Student: The target is spore protease YyaC from Paenibacillus: MAGSRDCRNGGGPLKTRKEIEALSRQLEVLLPADASKVAFLCIGTDRSTGDSLGPLVGRYLKRRGVPNVIGTLHDPCHAVNLQECLDSLHGKFVIAIDSCLGRSESIGRIDIKEGPLQPGAGVNKELPAAGDVHIKGIVNEGGYMGFFVLQSTRLALVDDMATAIGRAICLALKRKRISALTEVASGIEGRQASEQSNRSTRSH

The starting minibinder is: MFFGDDDDFEFDFEEDAELIFKLYKIYKKAGPLLSHEEREKIKKMFIDDFGFDDDDFNELMSIDEDDFFDFMEKFYEKKKNQ

Predicted structure:
Amino acid sequence: MAGSRDCRNGGGPLKTRKEIEALSRQLEVLLPADASKVAFLCIGTDRSTGDSLGPLVGRYLKRRGVPNVIGTLHDPCHAVNLQECLDSLHGKFVIAIDSCLGRSESIGRIDIKEGPLQPGAGVNKELPAAGDVHIKGIVNEGGYMGFFVLQSTRLALVDDMATAIGRAICLALKRKRISALTEVASGIEGRQASEQSNRSTRSH
Amino acid sequence: MFFGDDDDFEFDFEEDAELIFKLYKIYKKAGPLLSHEEREKIKKMFIDDFGFDDDDFNELMSIDEDDFFDFMEKFYEKKKNQ
Repeated sequence: MAGSRDCRNGGGPLKTRKEIEALSRQLEVLLPADASKVAFLCIGTDRSTGDSLGPLVGRYLKRRGVPNVIGTLHDPCHAVNLQECLDSLHGKFVIAIDSCLGRSESIGRIDIKEGPLQPGAGVNKELPAAGDVHIKGIVNEGGYMGFFVLQSTRLALVDDMATAIGRAICLALKRKRISALTEVASGIEGRQASEQSNRSTRSH
Repeated sequence: MFFGDDDDFEFDFEEDAELIFKLYKIYKKAGPLLSHEEREKIKKMFIDDFGFDDDDFNELMSIDEDDFFDFMEKFYEKKKNQ
């Protein structure tokens, strides 16, 4: 088994600047115009490496000063408290983040989609749907031995994926704030041009 | 300040330069028409999101677009050595 940089090049996580930019742009178009309403629900625990993606993203975002983050290594969002976490986010635009299992060729892939995720779908639990948008990281191959697979998942992979997700989120939030300022500037120019065009007599 | 490692600094700086340029153009083009509150909001973005101090912001706003790359190289070297 090659555990070298060659394995990373052949099927490693999304770590290039261009790949992170692509994730950022996907997320940006899904964000509401008012980024202050955005919250991040980072689902998982550090009880297995494969379940730690959400908490690692949450830790990253908190360290970067991102507001409205629930779910970190020290204060995880998990099955027992998920409903309480969701209730605390009432009125927010929620981006849910969780790991999942998938095909071996998809390991390291990060998917961003509209709509909620179903936490615990692979473990036969009825948990509330979470999020207006969700981000899933495929951390290992799926199968009926999923809980063993999560324990054996490479932490370095999960950490690299969490960094990529965190970087993409920070970029998307910055871009969204700039877009809002661009709209304000365009509105001001429109009012000024309209006032000049319509009436000098009206403005006096 | 050094959140993460040197790789985070390099990544952020490359991505931030494009965003700084966009925000610089907004401020220069619409600046006289912006309210005080709007001007302070933009300045706060430079400080909070991009790590400017007051001198960095004032210098950036004093240059023409043609000097932007030279400014960013100087700013990068300043932040790299902090």

All structures and binding changes here are computed, not measured.

The first round changes the binder's A to F at position 30 and L to F at position 34. The old residues graze target A185 and I188, respectively. Does this undermine what the binder does well?

Tutor: No, it is predicted to build on it, and both substitutions stay. F30 rests against target A185 and E189, and F34 against V184 and I188. The rings probably cover this target helix more fully.

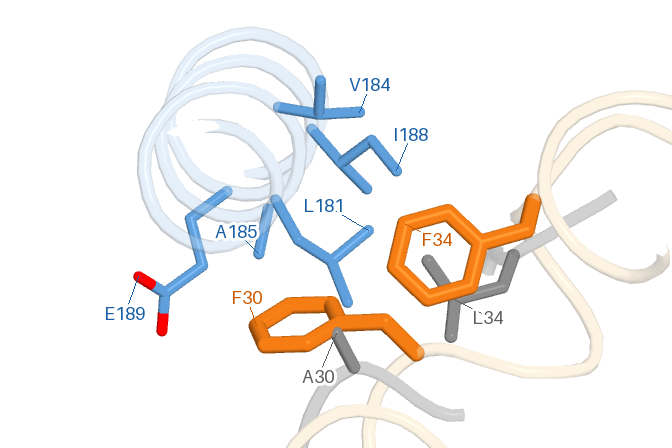
A to F at position 30 and L to F at 34 beside target V184, A185, I188 and E189, with old side chains gray, new ones orange and target residues blue. Throughout, dashed lines are the polar contacts of just the one model drawn; only those that persist from model to model count as bonds in the text.

Student: Binder F11 contacts target R17, I20, R167 and L171, while binder E14, L33 and F50 meet R17, I188 and K174, respectively. Do F to E at position 11, E to D at 14, L to I at 33 and F to N at 50 make it stick better?

Tutor: No, predicted binding is far worse, and no reliable pose emerges. Making two aromatic contacts polar is a plausible cause.

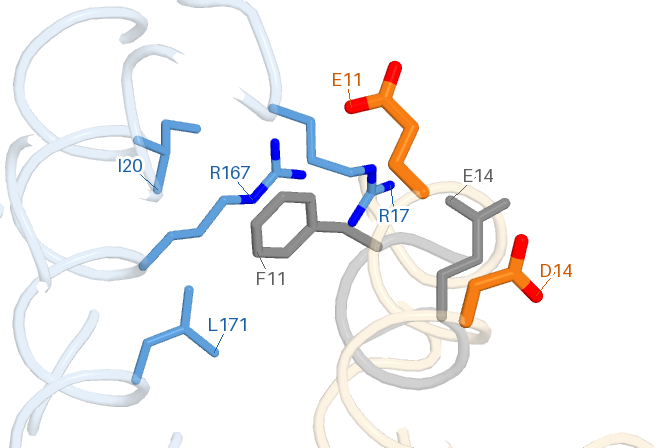
F to E at position 11 and E to D at 14, overlaid on the earlier pose near target R17 and I20.

Student: Any benefit from E to H at position 14, which salt-bridges target R17, and L to W at 33, which touches target I188?

Tutor: No predicted benefit, no harm, and neither is kept. Both still touch their partners, so the lost salt bridge may be dispensable.

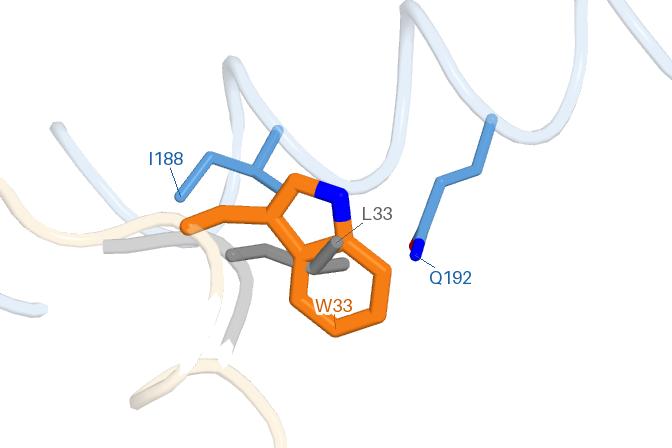
L to W at position 33 beside target I188 and Q192.

Student: Binder D12 pairs with target R64, and binder E15 with target R17 and R175. Binder E38 grazes V184 on the target, and binder M45 meets R177. How does binding shift with D to E at position 12, E to D at 15, E to Q at 38 and M to F at 45?

Tutor: It shifts sharply downward in the prediction. Binder D15 pairs with target R167 instead, binder D8 loses that partner, and binder F11 leaves target R17 and I20. This disruption probably outweighs the new F45's wider contact.

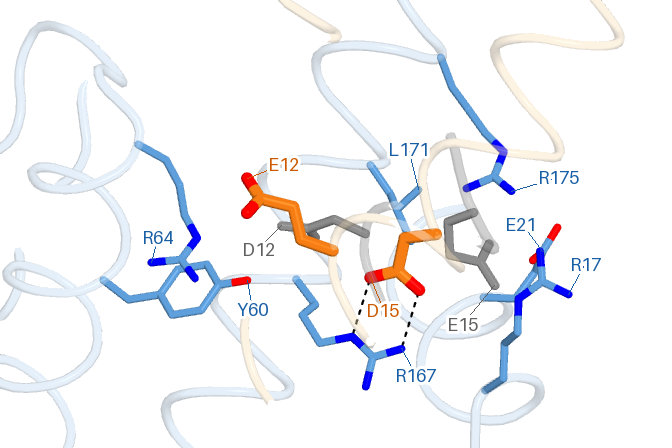
E to D at position 15 and D to E at 12 near target R17, R64 and R167.

Student: Do D to E at position 8, I to L at 26, K to D at 29 and L to Y at 33 weaken the binder? The old residues meet target R167, L181, E189 and I188, respectively.

Tutor: Yes, it is modelled as weaker. Binder Y33 gains a hydrogen bond to target Q192, but positions 8, 12 and 29 lose salt bridges, which likely costs more.

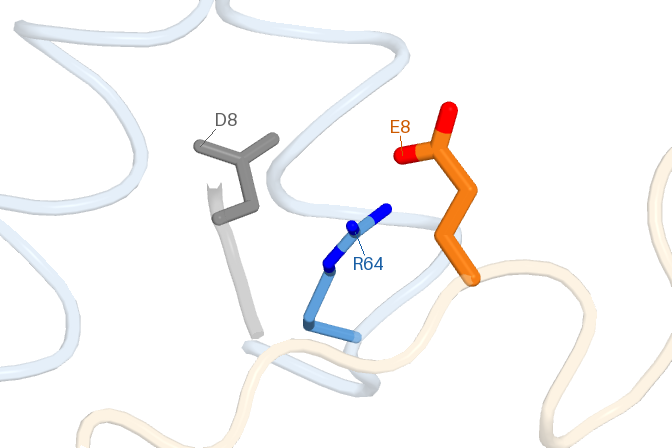
D to E at position 8 near target R64, with the old binder overlaid on the new pose.

Student: Does D to E at position 8, the partner of target R167, undermine binding when combined with I to F at 42, which touches target L181?

Tutor: Yes, severely, by the prediction. Binder E8 moves its salt bridge to target R64, and F42 still touches L181. Contacts with target R175 and V184 are lost elsewhere, but neither substitution can be singled out.

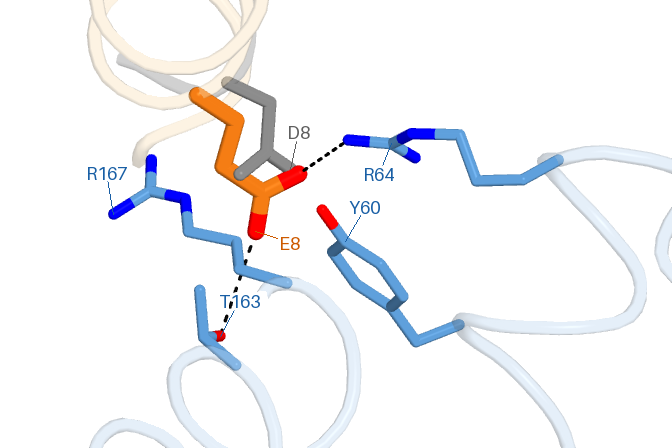
D to E at position 8 near target R64 and R167.

Student: Do D to I at position 8 and E to D at 14, replacing the partners of target R167 and R17, improve the grip?

Tutor: No, computed binding is worse. Binder I8 finds no lasting contact and D14 hardly reaches R17, suggesting poorer charge pairing with these arginines.

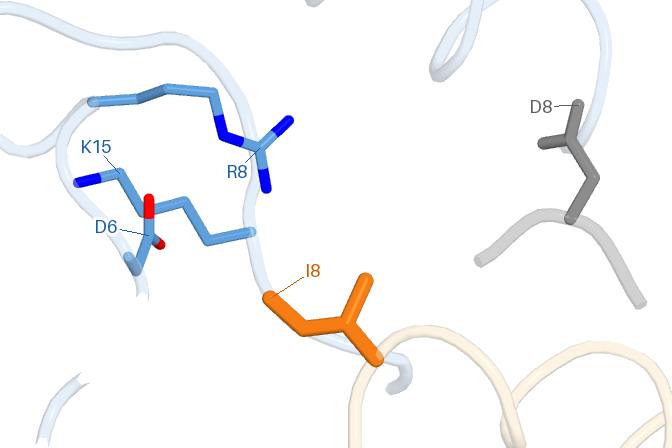
D to I at position 8 near target D6, R8 and K15, with the old binder overlaid on the new pose.

Student: Any benefit from D to Y at position 8, F to Q at 11, D to E at 16 and F to Q at 50? The first two share target R167, and the others share K174.

Tutor: None. The set is a major predicted liability, with no dependable pose. Losing the same two phenylalanines may again be responsible.

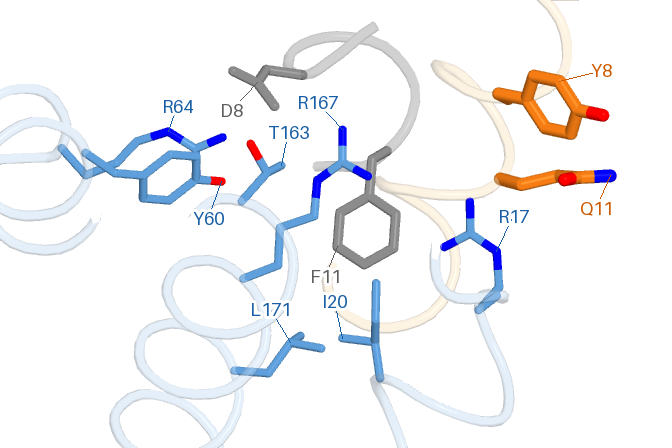
F to Q at position 11 and D to Y at 8, overlaid on the earlier pose near target I20 and R167.

Student: Binder E15 pairs with target R17 and R175 but lies near the target's acidic E21, and binder M45 touches R177. How does binding shift with E to L at position 15 and M to I at 45?

Tutor: Predicted binding shifts upward, making this the best design so far. Binder L15 nestles among target R17, I20, E21, R167 and L171, while I45 only brushes the target. Nonpolar packing and less charge repulsion probably repay the lost salt bridges, though the substitutions are not separated.

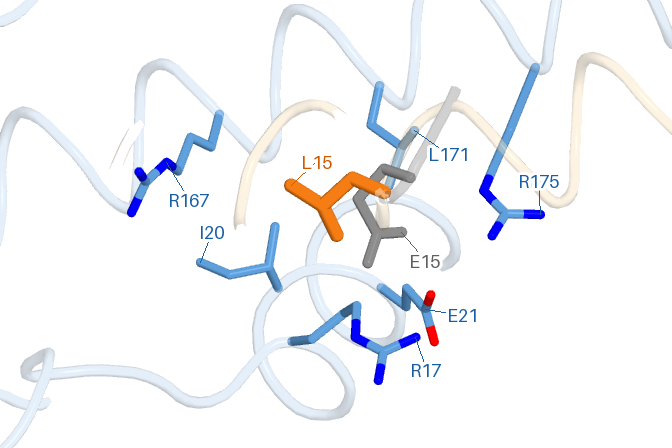
E to L at position 15 among target R17, I20, E21 and L171.

Student: Is it weaker with F to I at position 11, which spans target T16, R17, I20 and R167, and I to F at 42, beside target L181?

Tutor: Yes, much weaker in the model. Binder I11 keeps only R167, suggesting the ring's reach matters. F42 retains L181, but also figures in an earlier steep loss and may share the blame.

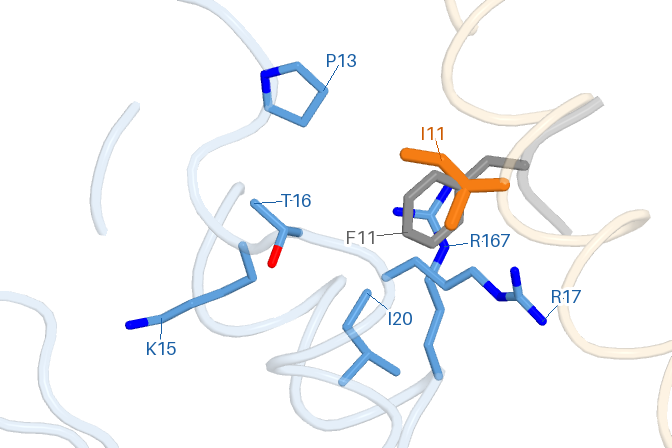
F to I at position 11 near target T16, R17, I20 and R167.

Student: Do K to Q at position 22, I to L at 26, and D to E at both 48 and 54 undermine the design? Binder K22 grazes target T182, I26 rests on it, and the aspartates have no stable contact.

Tutor: No, they are predicted to build on it, and all four carry forward. Binder L26 covers target L181 and T182. That is the likeliest reason, since the others do not consistently touch the target.

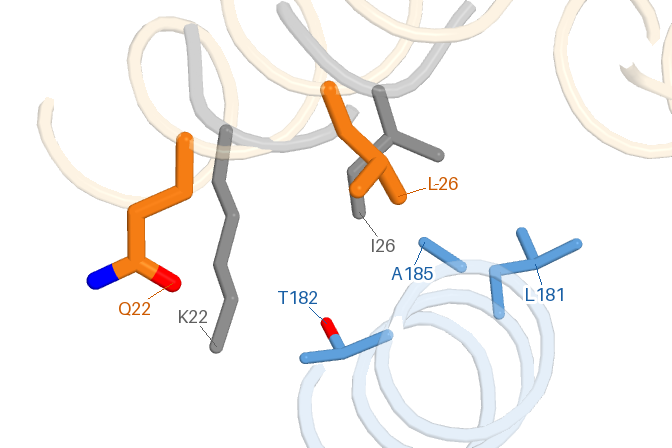
I to L at position 26 and K to Q at 22 near target L181 and T182.

Student: Does it stick better with D to F at position 16, H to D at 36, K to E at 44 and M to I at 61? Only D16 has a steady target partner, K174.

Tutor: No, expected binding is far worse. Binder F16 lies against target L171 and K174, but a ring cannot replace the salt bridge, which may explain the drop.

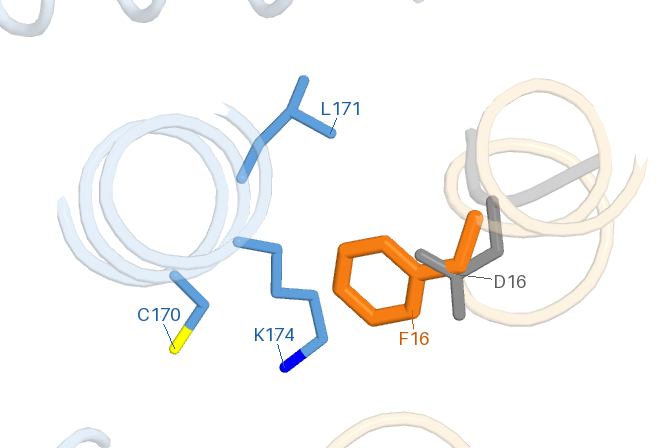
D to F at position 16 beside target L171 and K174.

Student: Any benefit from D to R at position 8, F to Y at 11, L to V at 15 and F to P at 34? The first three surround target R167, and F34 covers target V184, A185 and I188.

Tutor: None. They are a large computed liability, without a trustworthy pose. Arginine may repel R167, while valine and proline offer less packing surface.

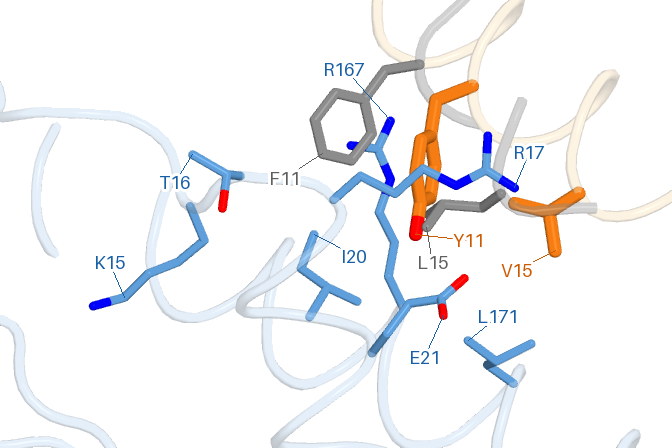
F to Y at position 11 and L to V at 15, overlaid on the earlier pose near target R17, I20 and R167.

Student: How does binding shift with F to M at position 34 and E to D at 38, both now touching target V184?

Tutor: It doesn't shift appreciably in the prediction, and neither is kept. Binder D38 holds V184, while M34 only skims the target. The contacts don't explain why that costs so little.

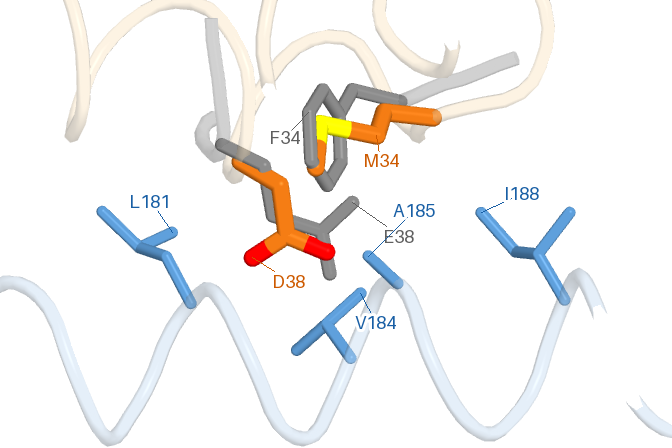
F to M at position 34 and E to D at 38 near target V184 and I188.

Student: Binder D16 and D49 pair with target K174 and R177, respectively. Binder L19 contacts target L171, R175 and I178, and binder F30 covers A185 and E189. Do D to E at position 16, L to Y at 19, F to L at 30 and D to F at 49 weaken binding?

Tutor: Yes, it is predicted to be far weaker. No credible pose remains, so crowding at 19 and lost charge pairing at 49 are only guesses.

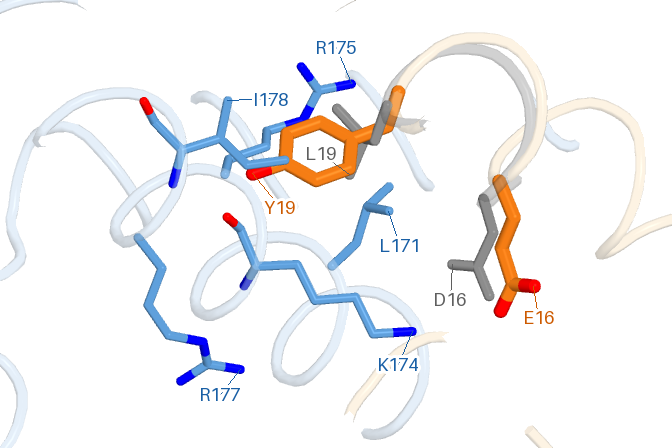
L to Y at position 19 and D to E at 16, overlaid on the earlier pose near target K174 and I178.

Student: Do D to Q at position 12, now paired with target R167, and F to V at 34, over target V184, A185 and I188, undermine the interface?

Tutor: Yes, heavily, in the model. Binder Q12 loses the salt bridge and V34 keeps only I188. Since methionine at 34 is tolerated with little contact, the missing charge or valine's branched shape may matter more.

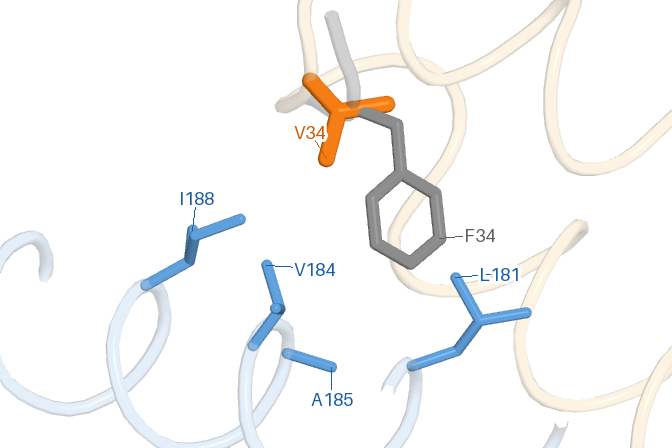
F to V at position 34 near target V184, A185 and I188.

Student: Do F to E at position 30, which covers target A185 and E189, and L to F at 33, on target I188, tighten binding?

Tutor: No, predicted binding is worse. Those contacts persist, but binder E30 puts a negative charge beside target E189, probably causing repulsion.

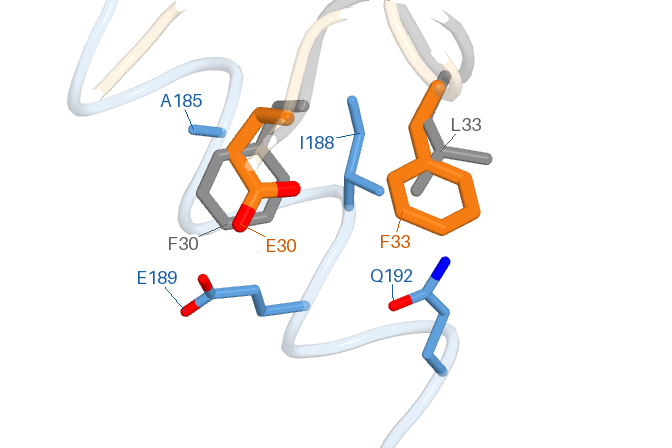
F to E at position 30 and L to F at 33 near target I188 and E189.

Student: Which design is best overall?

Tutor: The one from round eleven, predicted to bind far better than the start. It carries L15, Q22, L26, F30, F34, I45, E48 and E54: MFFGDDDDFEFDFELDAELIFQLYKLYKKFGPLFSHEEREKIKKIFIEDFGFDEDDFNELMSIDEDDFFDFMEKFYEKKKNQ

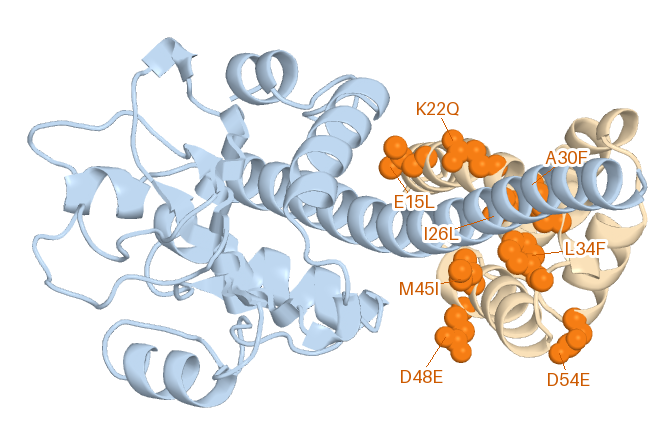
The final complex, with the target pale blue, the binder pale orange and substituted side chains as orange spheres.

Student: What does this target want from a binder?

Tutor: The predictions favor a nonpolar strip edged with acids. Binder F11 and L15 cover the target patch around R17, I20 and R167. Binder L19, L26, F30 and F34 follow the target helix from L171 to E189, supported by I42 and F50. Aspartates at binder positions 8, 12, 16 and 49 pair with target R167, K174 and R177. Positions 14 and 33 seem more forgiving, and 34 accepts methionine.

Substitutions come in groups, so individual blame is uncertain. Still, the predictions favor avoiding replacements of F11 or those aspartates, polar residues at 50, phenylalanine at 42, and acids facing target E189.